Biochemist: The target is bacterial ribosome-binding factor A, and the starting design is a 65-residue minibinder.

Target sequence: MPKEFNRSDRVADAMQRSLANAIRMEIQDPRVGMVNINAVEVSRDLALAKVFVTFIGVDDERAIETSVSILNKAAGFLRNVVSKDLTIRSTPRIHFYYDKTAVRGQVLSSLIDRAIAEDKSHHQDDAGQEEE

Starting design: SPEAELERLLRLVRRNPEMGFNLPEFRKQKRAILARADSPAERRKIIRQMIVQVANHIRAYLRSQ

Co-folded model of the target and the binder:
Amino acid sequence: MPKEFNRSDRVADAMQRSLANAIRMEIQDPRVGMVNINAVEVSRDLALAKVFVTFIGVDDERAIETSVSILNKAAGFLRNVVSKDLTIRSTPRIHFYYDKTAVRGQVLSSLIDRAIAEDKSHHQDDAGQEEE
Amino acid sequence: SPEAELERLLRLVRRNPEMGFNLPEFRKQKRAILARADSPAERRKIIRQMIVQVANHIRAYLRSQ
């Protein structure tokens, strides 16, 4: 890809993967459970990361508020974990928000379709070798 | 079916370990959450949410390439 991506977008993508793993491995509070990180938006000055989440298996508004509060109380700890995982010395501060939008569901369907298409490309190569 | 879609995505991340998806921990968490599902409808909803988690990881990886 040419240099159309800015640094905040690259940091956001890296943080999305790193935070998902960090929450999965480090947040032991059972009220949080499994977390979807739907988007990360990093400010232009790289000072702040807004992290938009949903919670798997949780529908109750009060449970959702509790889970977001737990994540935000852990934000400093999670920032440190992410900082060690990424090679950037100045990791953005992290704030978690519950994601209320249905539009992300449409983007998700497009991403699934893309992943399927890529998997089929591997199947074309694998099919040529499966007779071994 | 939602189960088949999830397993296809999991095969993709298994075949591509450079994506950095922690598959063993994901399967542990999946088992624990689905053990608490009270109905087939709730199970399908949870699996659709898990599809989102794996797809988000794949998307973030592909965008960083």

How does the binder sit?

Structural biologist: Everything said here about binding, both structures and outcomes, is computed rather than measured. The binder's third helix runs past the target's V35–N38 strand and the helix bearing D13 and R17. Its second helix and the preceding loop meet target R24, M25 and M34, while its first helix lies against target I112, A115 and I116. Each design is compared with the parent, meaning the best design so far.

Biochemist: What does the binder change E25I do?

Structural biologist: E25, in helix 2, rests against target R24 and M25. The design is predicted to bind better and becomes the parent. Isoleucine keeps both neighbors, and binder V52 gains contact with target G105. A nonpolar side chain probably suits the methionine and the arginine's hydrocarbon stem.

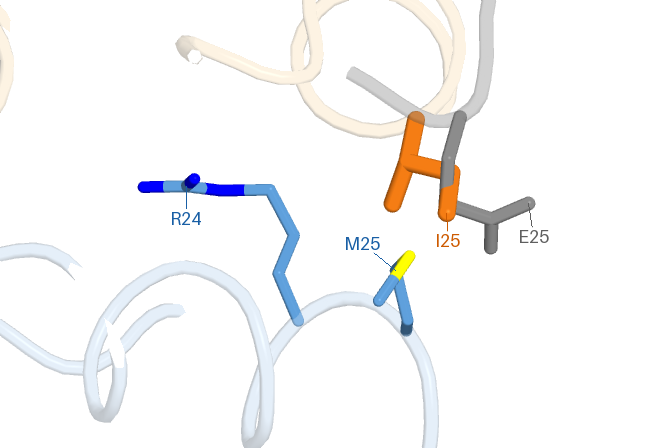
E25I beside target R24 and M25, with the old side chain gray, the new one orange and target residues blue. Each close-up shows one of several predicted models, with close polar atoms joined by dashes; the text counts only contacts that most of the models share.

Biochemist: And H57E?

Structural biologist: H57, in helix 3, leans on target R17. This change is strongly favored by the calculation and is carried forward. Glutamate touches target A20 and forms a salt bridge with R24, which gives up its hydrogen bond to binder Q53. Binder N56 also gains hydrogen bonding to the target strand. Placing a negative charge beside the arginine likely explains much of the gain.

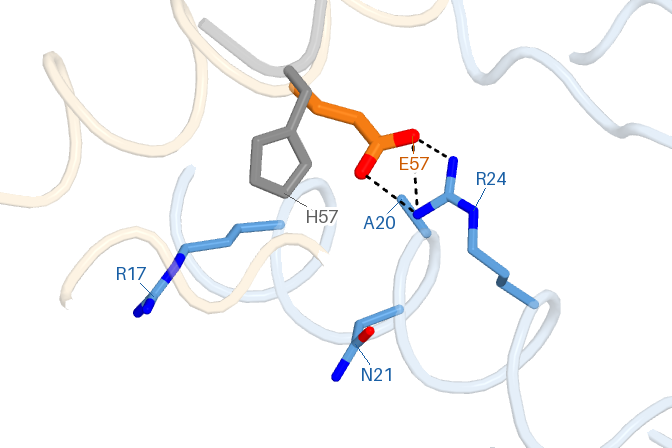
H57E with target R17, A20, N21 and R24.

Biochemist: What about K30F?

Structural biologist: K30, in helix 2, only grazes target M34. The design comes out behind in the prediction. Phenylalanine makes just as little contact, and the binder shifts, so the ring apparently finds no useful surface to cover.

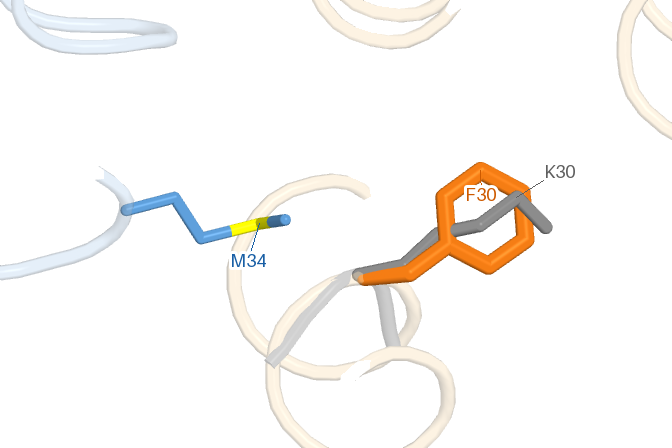
K30F near target M34.

Biochemist: How does N22M fare?

Structural biologist: N22 is a loop residue at the fringe of target N21, R24 and M25. With methionine, the design is predicted to bind far worse. The binder can no longer be placed reliably. Asparagine may help shape the loop, though its sparse contacts leave the cause open.

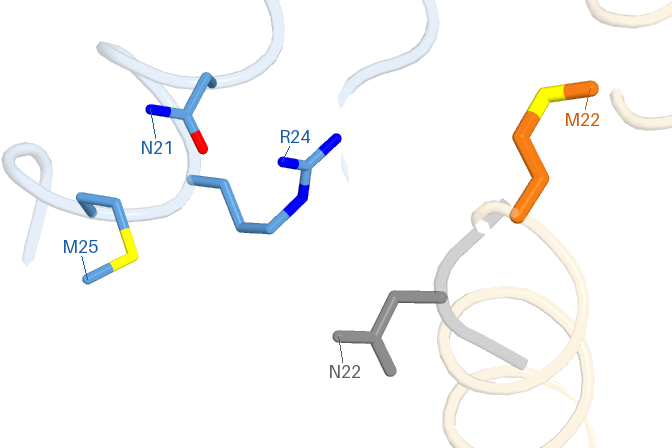
N22M with target N21, R24 and M25.

Biochemist: What happens with R48Q?

Structural biologist: R48, in helix 3, has no consistent partner on the target. The calculation disfavors the change. Glutamine has no partner either, so direct contacts don't explain the result.

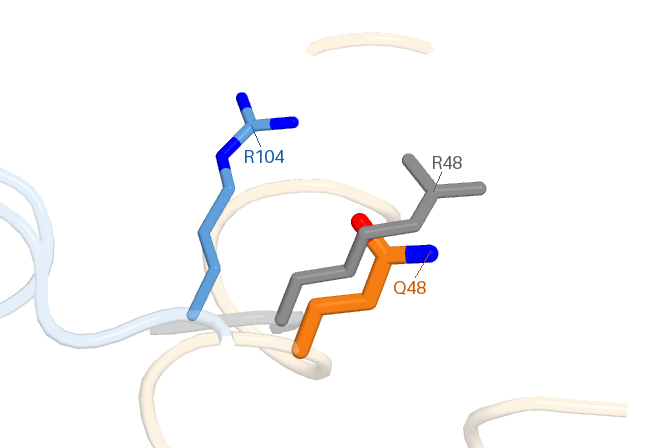
R48Q with target R104.

Biochemist: And M50E?

Structural biologist: M50, in helix 3, nestles against target M34 and I56. This design falls far behind in the prediction. No dependable binding arrangement emerges, plausibly because burying a charge against that hydrophobic patch strips away its water without compensation.

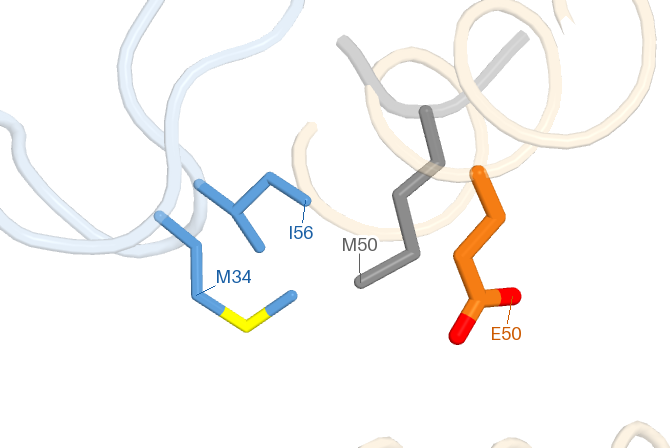
M50E beside target M34 and I56.

Biochemist: What does E57W do?

Structural biologist: The parent's E57 touches target A20 and pairs with R24. Tryptophan is strongly disfavored by the calculation. Its ring spreads over target R17, A20 and N21, but the salt bridge is gone. Broader packing seems a poor substitute for that charge pair.

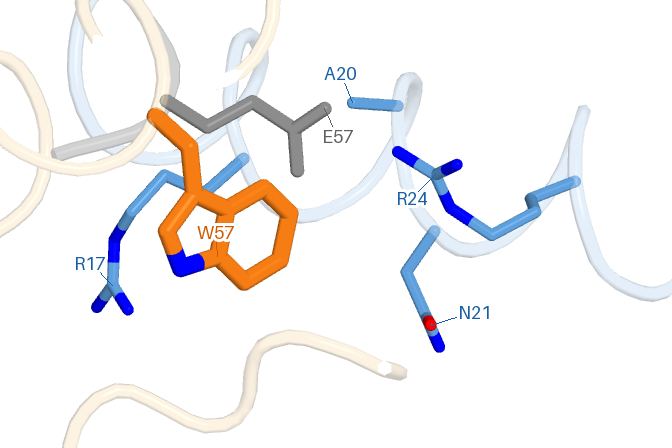
E57W with target R17, A20, N21 and R24.

Biochemist: How about N56Y?

Structural biologist: N56, in helix 3, hydrogen-bonds to target N36, N38 and the backbone of I37. The design is predicted to bind much worse. Tyrosine lies against target N38 and V103 without those bonds, and the binder moves. The ring is probably too large for this polar site.

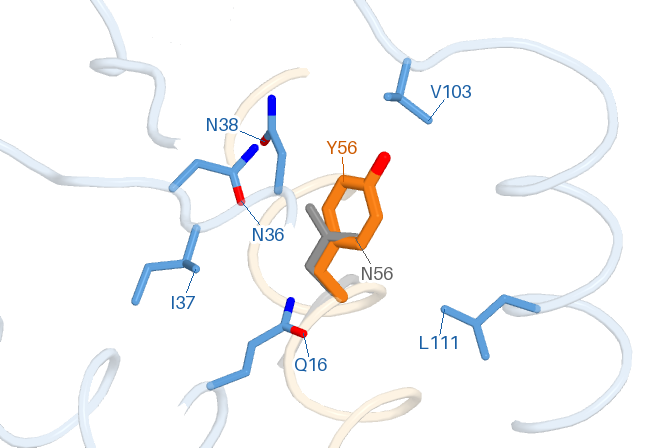
N56Y with target N36, I37, N38 and V103.

Biochemist: And R48W?

Structural biologist: R48 makes no lasting target contact in the parent. The design comes out behind in the prediction. Tryptophan reaches target L108, and the binder shifts, adding contacts with target L111 and E118. Since glutamine also loses ground, arginine's charge or its tendency to form helices may help indirectly.

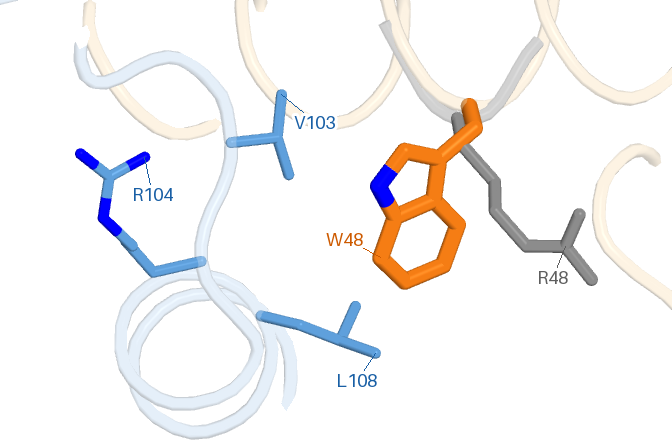
R48W with target V103, R104 and L108.

Biochemist: What happens with Q53Y?

Structural biologist: Q53, in helix 3, hydrogen-bonds to the backbone of target V35 and rests on N36 and I56. The calculation strongly disfavors tyrosine. It makes hydrogen bonds with target R24 and N36 but loses the one to V35. Binder F21 also loses contact with target R24, and binder E57 with target A20, suggesting that the ring disturbs its neighbors.

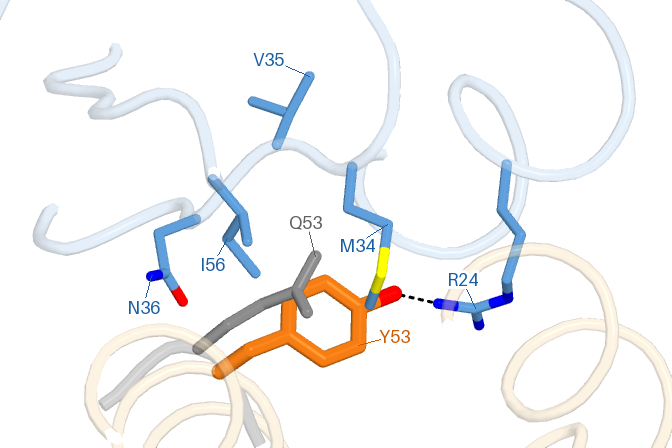
Q53Y with target R24, M34, V35, N36 and I56.

Biochemist: What about N56T?

Structural biologist: N56 links to the target's N36–N38 stretch through hydrogen bonds. This design lands far behind in the prediction. Threonine only brushes target Q16, N36, I37 and L108, and the binder repositions. Although polar, it is probably too short to replace the amide.

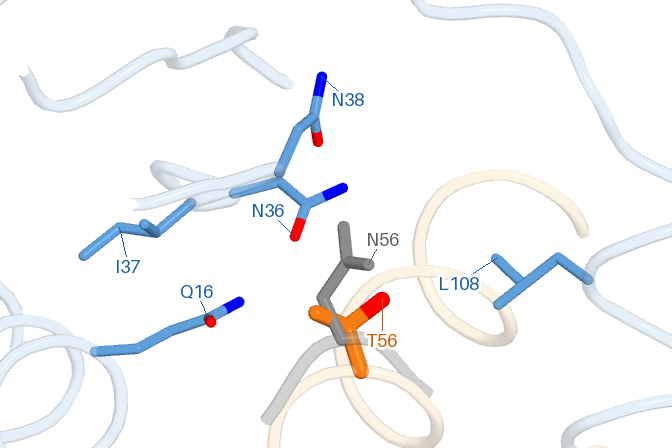
N56T with target Q16, N36, I37, N38 and L108.

Biochemist: And Q53I?

Structural biologist: Q53 holds the target's V35 backbone while touching N36 and I56. The design is predicted to bind far worse. Isoleucine contacts all of these and target M34, but its side chain cannot hydrogen-bond, and binder N56 loses its bond to target I37. Both replacements at 53 give up the V35 bond, suggesting that it matters more than added packing.

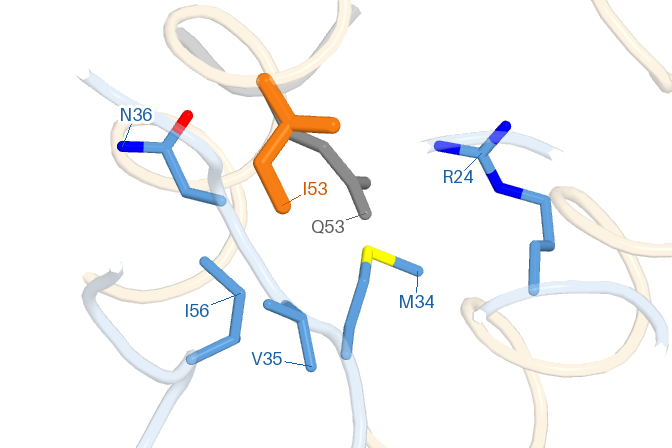
Q53I with target M34, V35, N36 and I56.

Biochemist: How does I25G fare?

Structural biologist: I25 covers target R24 and M25. Glycine is disfavored by the calculation. It keeps no consistent contact, although binder N22 now touches target R24. Lost nonpolar packing and glycine's tendency to loosen helices could both contribute.

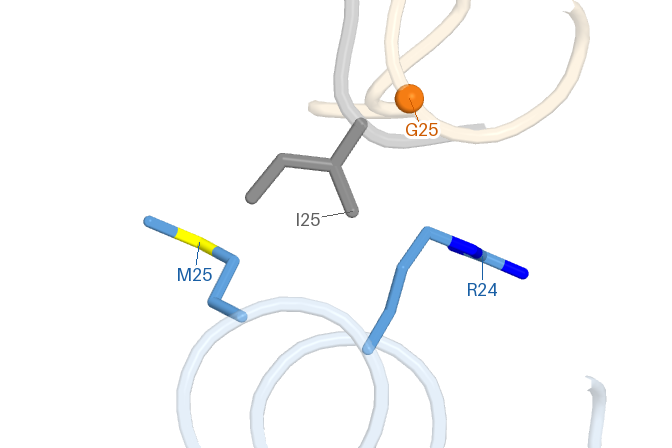
I25G beside target R24 and M25.

Biochemist: What does N56Q do?

Structural biologist: The N56 amide bonds to target N36, I37 and N38. The design is predicted to bind worse. Glutamine retains only the N36 bond, and the binder shifts. Keeping an amide may explain why the loss is smaller than with tyrosine or threonine, but the extra length seems to spoil the fit.

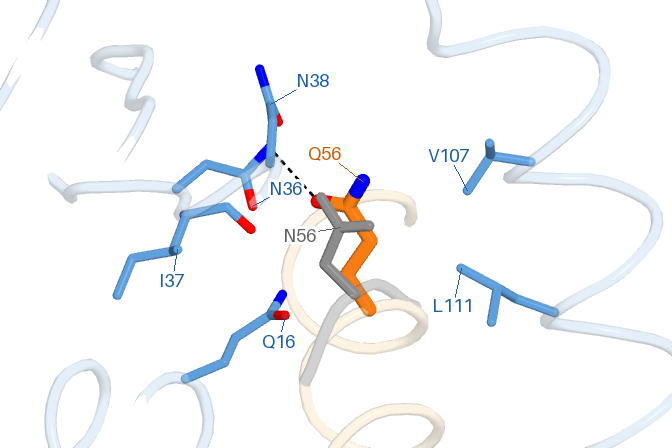
N56Q with target Q16, N36, I37 and N38.

Biochemist: How about M19L?

Structural biologist: M19, in the binder's loop, skims target R17. The change comes out behind in the prediction. Leucine's contact is equally faint, and binder Q53 gains contact with target M34. Neither observation accounts for the loss.

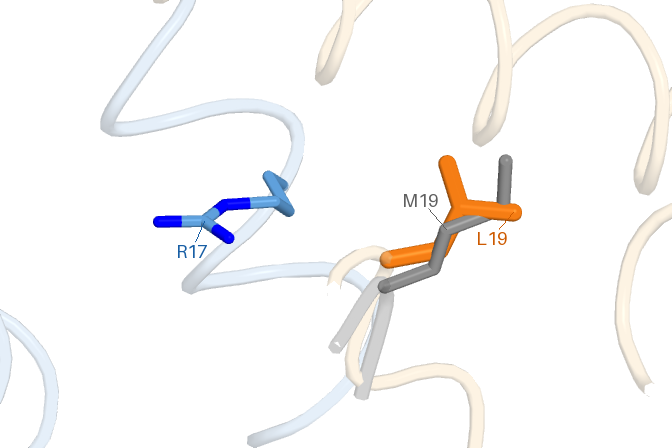
M19L near target R17.

Biochemist: And E57D?

Structural biologist: E57 sits against target A20 and forms the salt bridge to R24. The calculation disfavors aspartate by a wide margin. The salt bridge survives, but the A20 contact disappears, as does binder N56's bond to target N38. Charge alone appears insufficient: glutamate's length probably lets it reach the arginine while its neighbors stay in place.

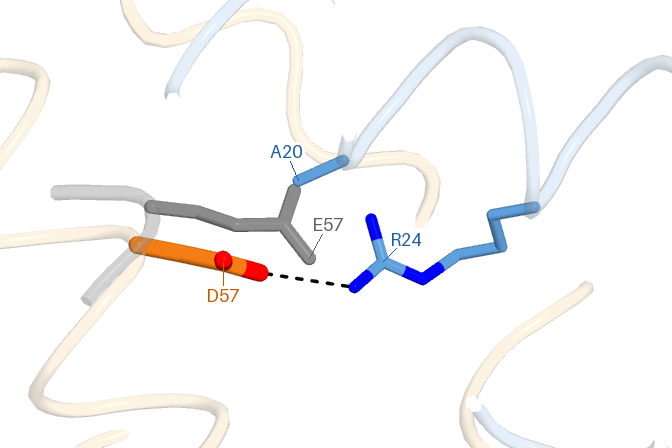
E57D beside target A20 and R24.

Biochemist: What happens with L12F?

Structural biologist: L12, in helix 1, touches target I116. The design comes out ahead in the prediction and becomes the parent. Phenylalanine has no steady partner on the target, while binder M19 gains a backbone hydrogen bond with target N21. The benefit may be indirect, as the ring's own contacts don't explain it.

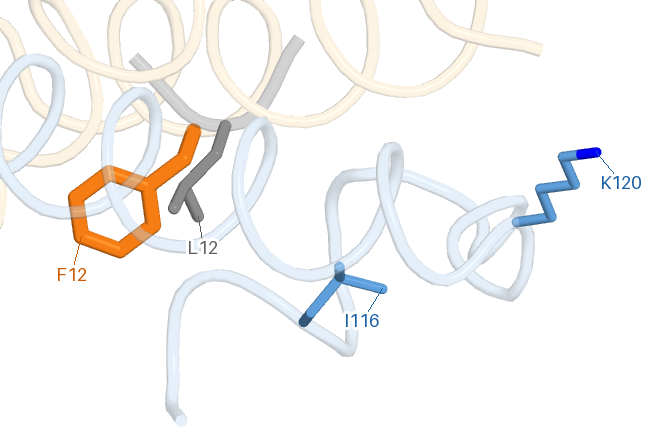
L12F with target I116 and K120.

Biochemist: What about V52S?

Structural biologist: V52, in helix 3, lightly touches target N36 and N38. The design comes out about level in the prediction, so the parent stays. Serine adds a hydrogen bond to target N36, perhaps only repaying the cost of taking those polar groups out of water.

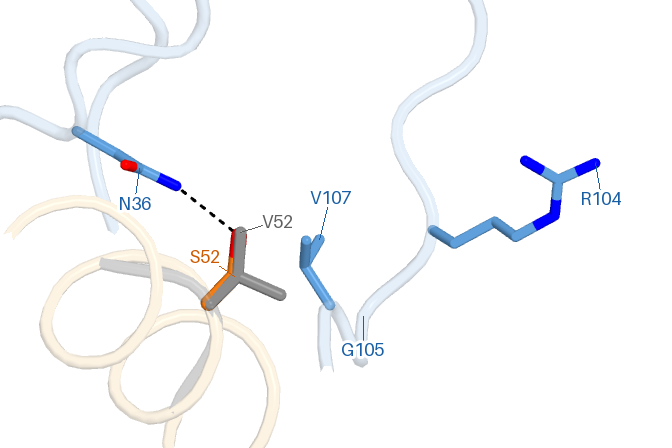
V52S with target N36, R104, G105 and V107, the old binder overlaid on the new pose.

Biochemist: And Q29H?

Structural biologist: Q29, in helix 2, lies against target M34. With histidine, the design is predicted to bind much worse. The ring touches target R24 as well as M34, but binder M19 loses its bond to target N21, and binder A60 its contact with target R17. A rigid ring here may unsettle the fit along that target helix.

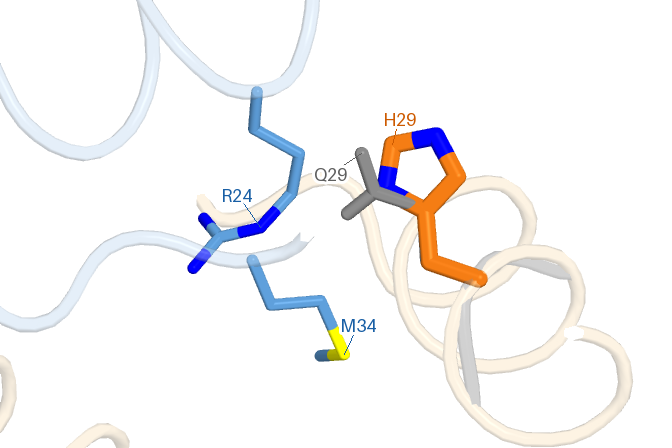
Q29H with target R24 and M34, the old binder overlaid on the new pose.

Biochemist: Which design is best overall?

Structural biologist: L12F/E25I/H57E, which is predicted to bind far better than the start and has a confidently modelled interface.

Final design: SPEAELERLLRFVRRNPEMGFNLPIFRKQKRAILARADSPAERRKIIRQMIVQVANEIRAYLRSQ

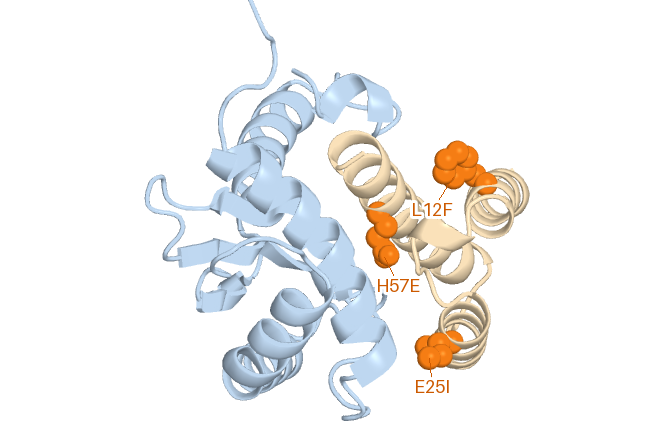
The whole final complex, with the target pale blue, the binder pale orange and side chains that differ from the start as orange spheres.

Biochemist: So what does this target want from a binder?

Structural biologist: The predictions favor precisely sized polar side chains on helix 3. Glutamine at 53 bonds to the target's V35 backbone, asparagine at 56 to its N36–N38 stretch, and glutamate at 57 pairs with its R24 while touching A20. Beside these, they favor nonpolar packing, with methionine at 50 against target M34 and I56, and isoleucine at 25 against target R24 and M25.

They also favor keeping binder Q29 next to target M34, and binder F12, M19, N22, K30 and R48 for less evident reasons. They argue against a negative charge at 50, glycine at 25, rings at 29, 53, 56 or 57, and a nonpolar replacement at 53. At 56 and 57, even a side chain with the same chemistry is predicted to bind worse when its length is off by one carbon.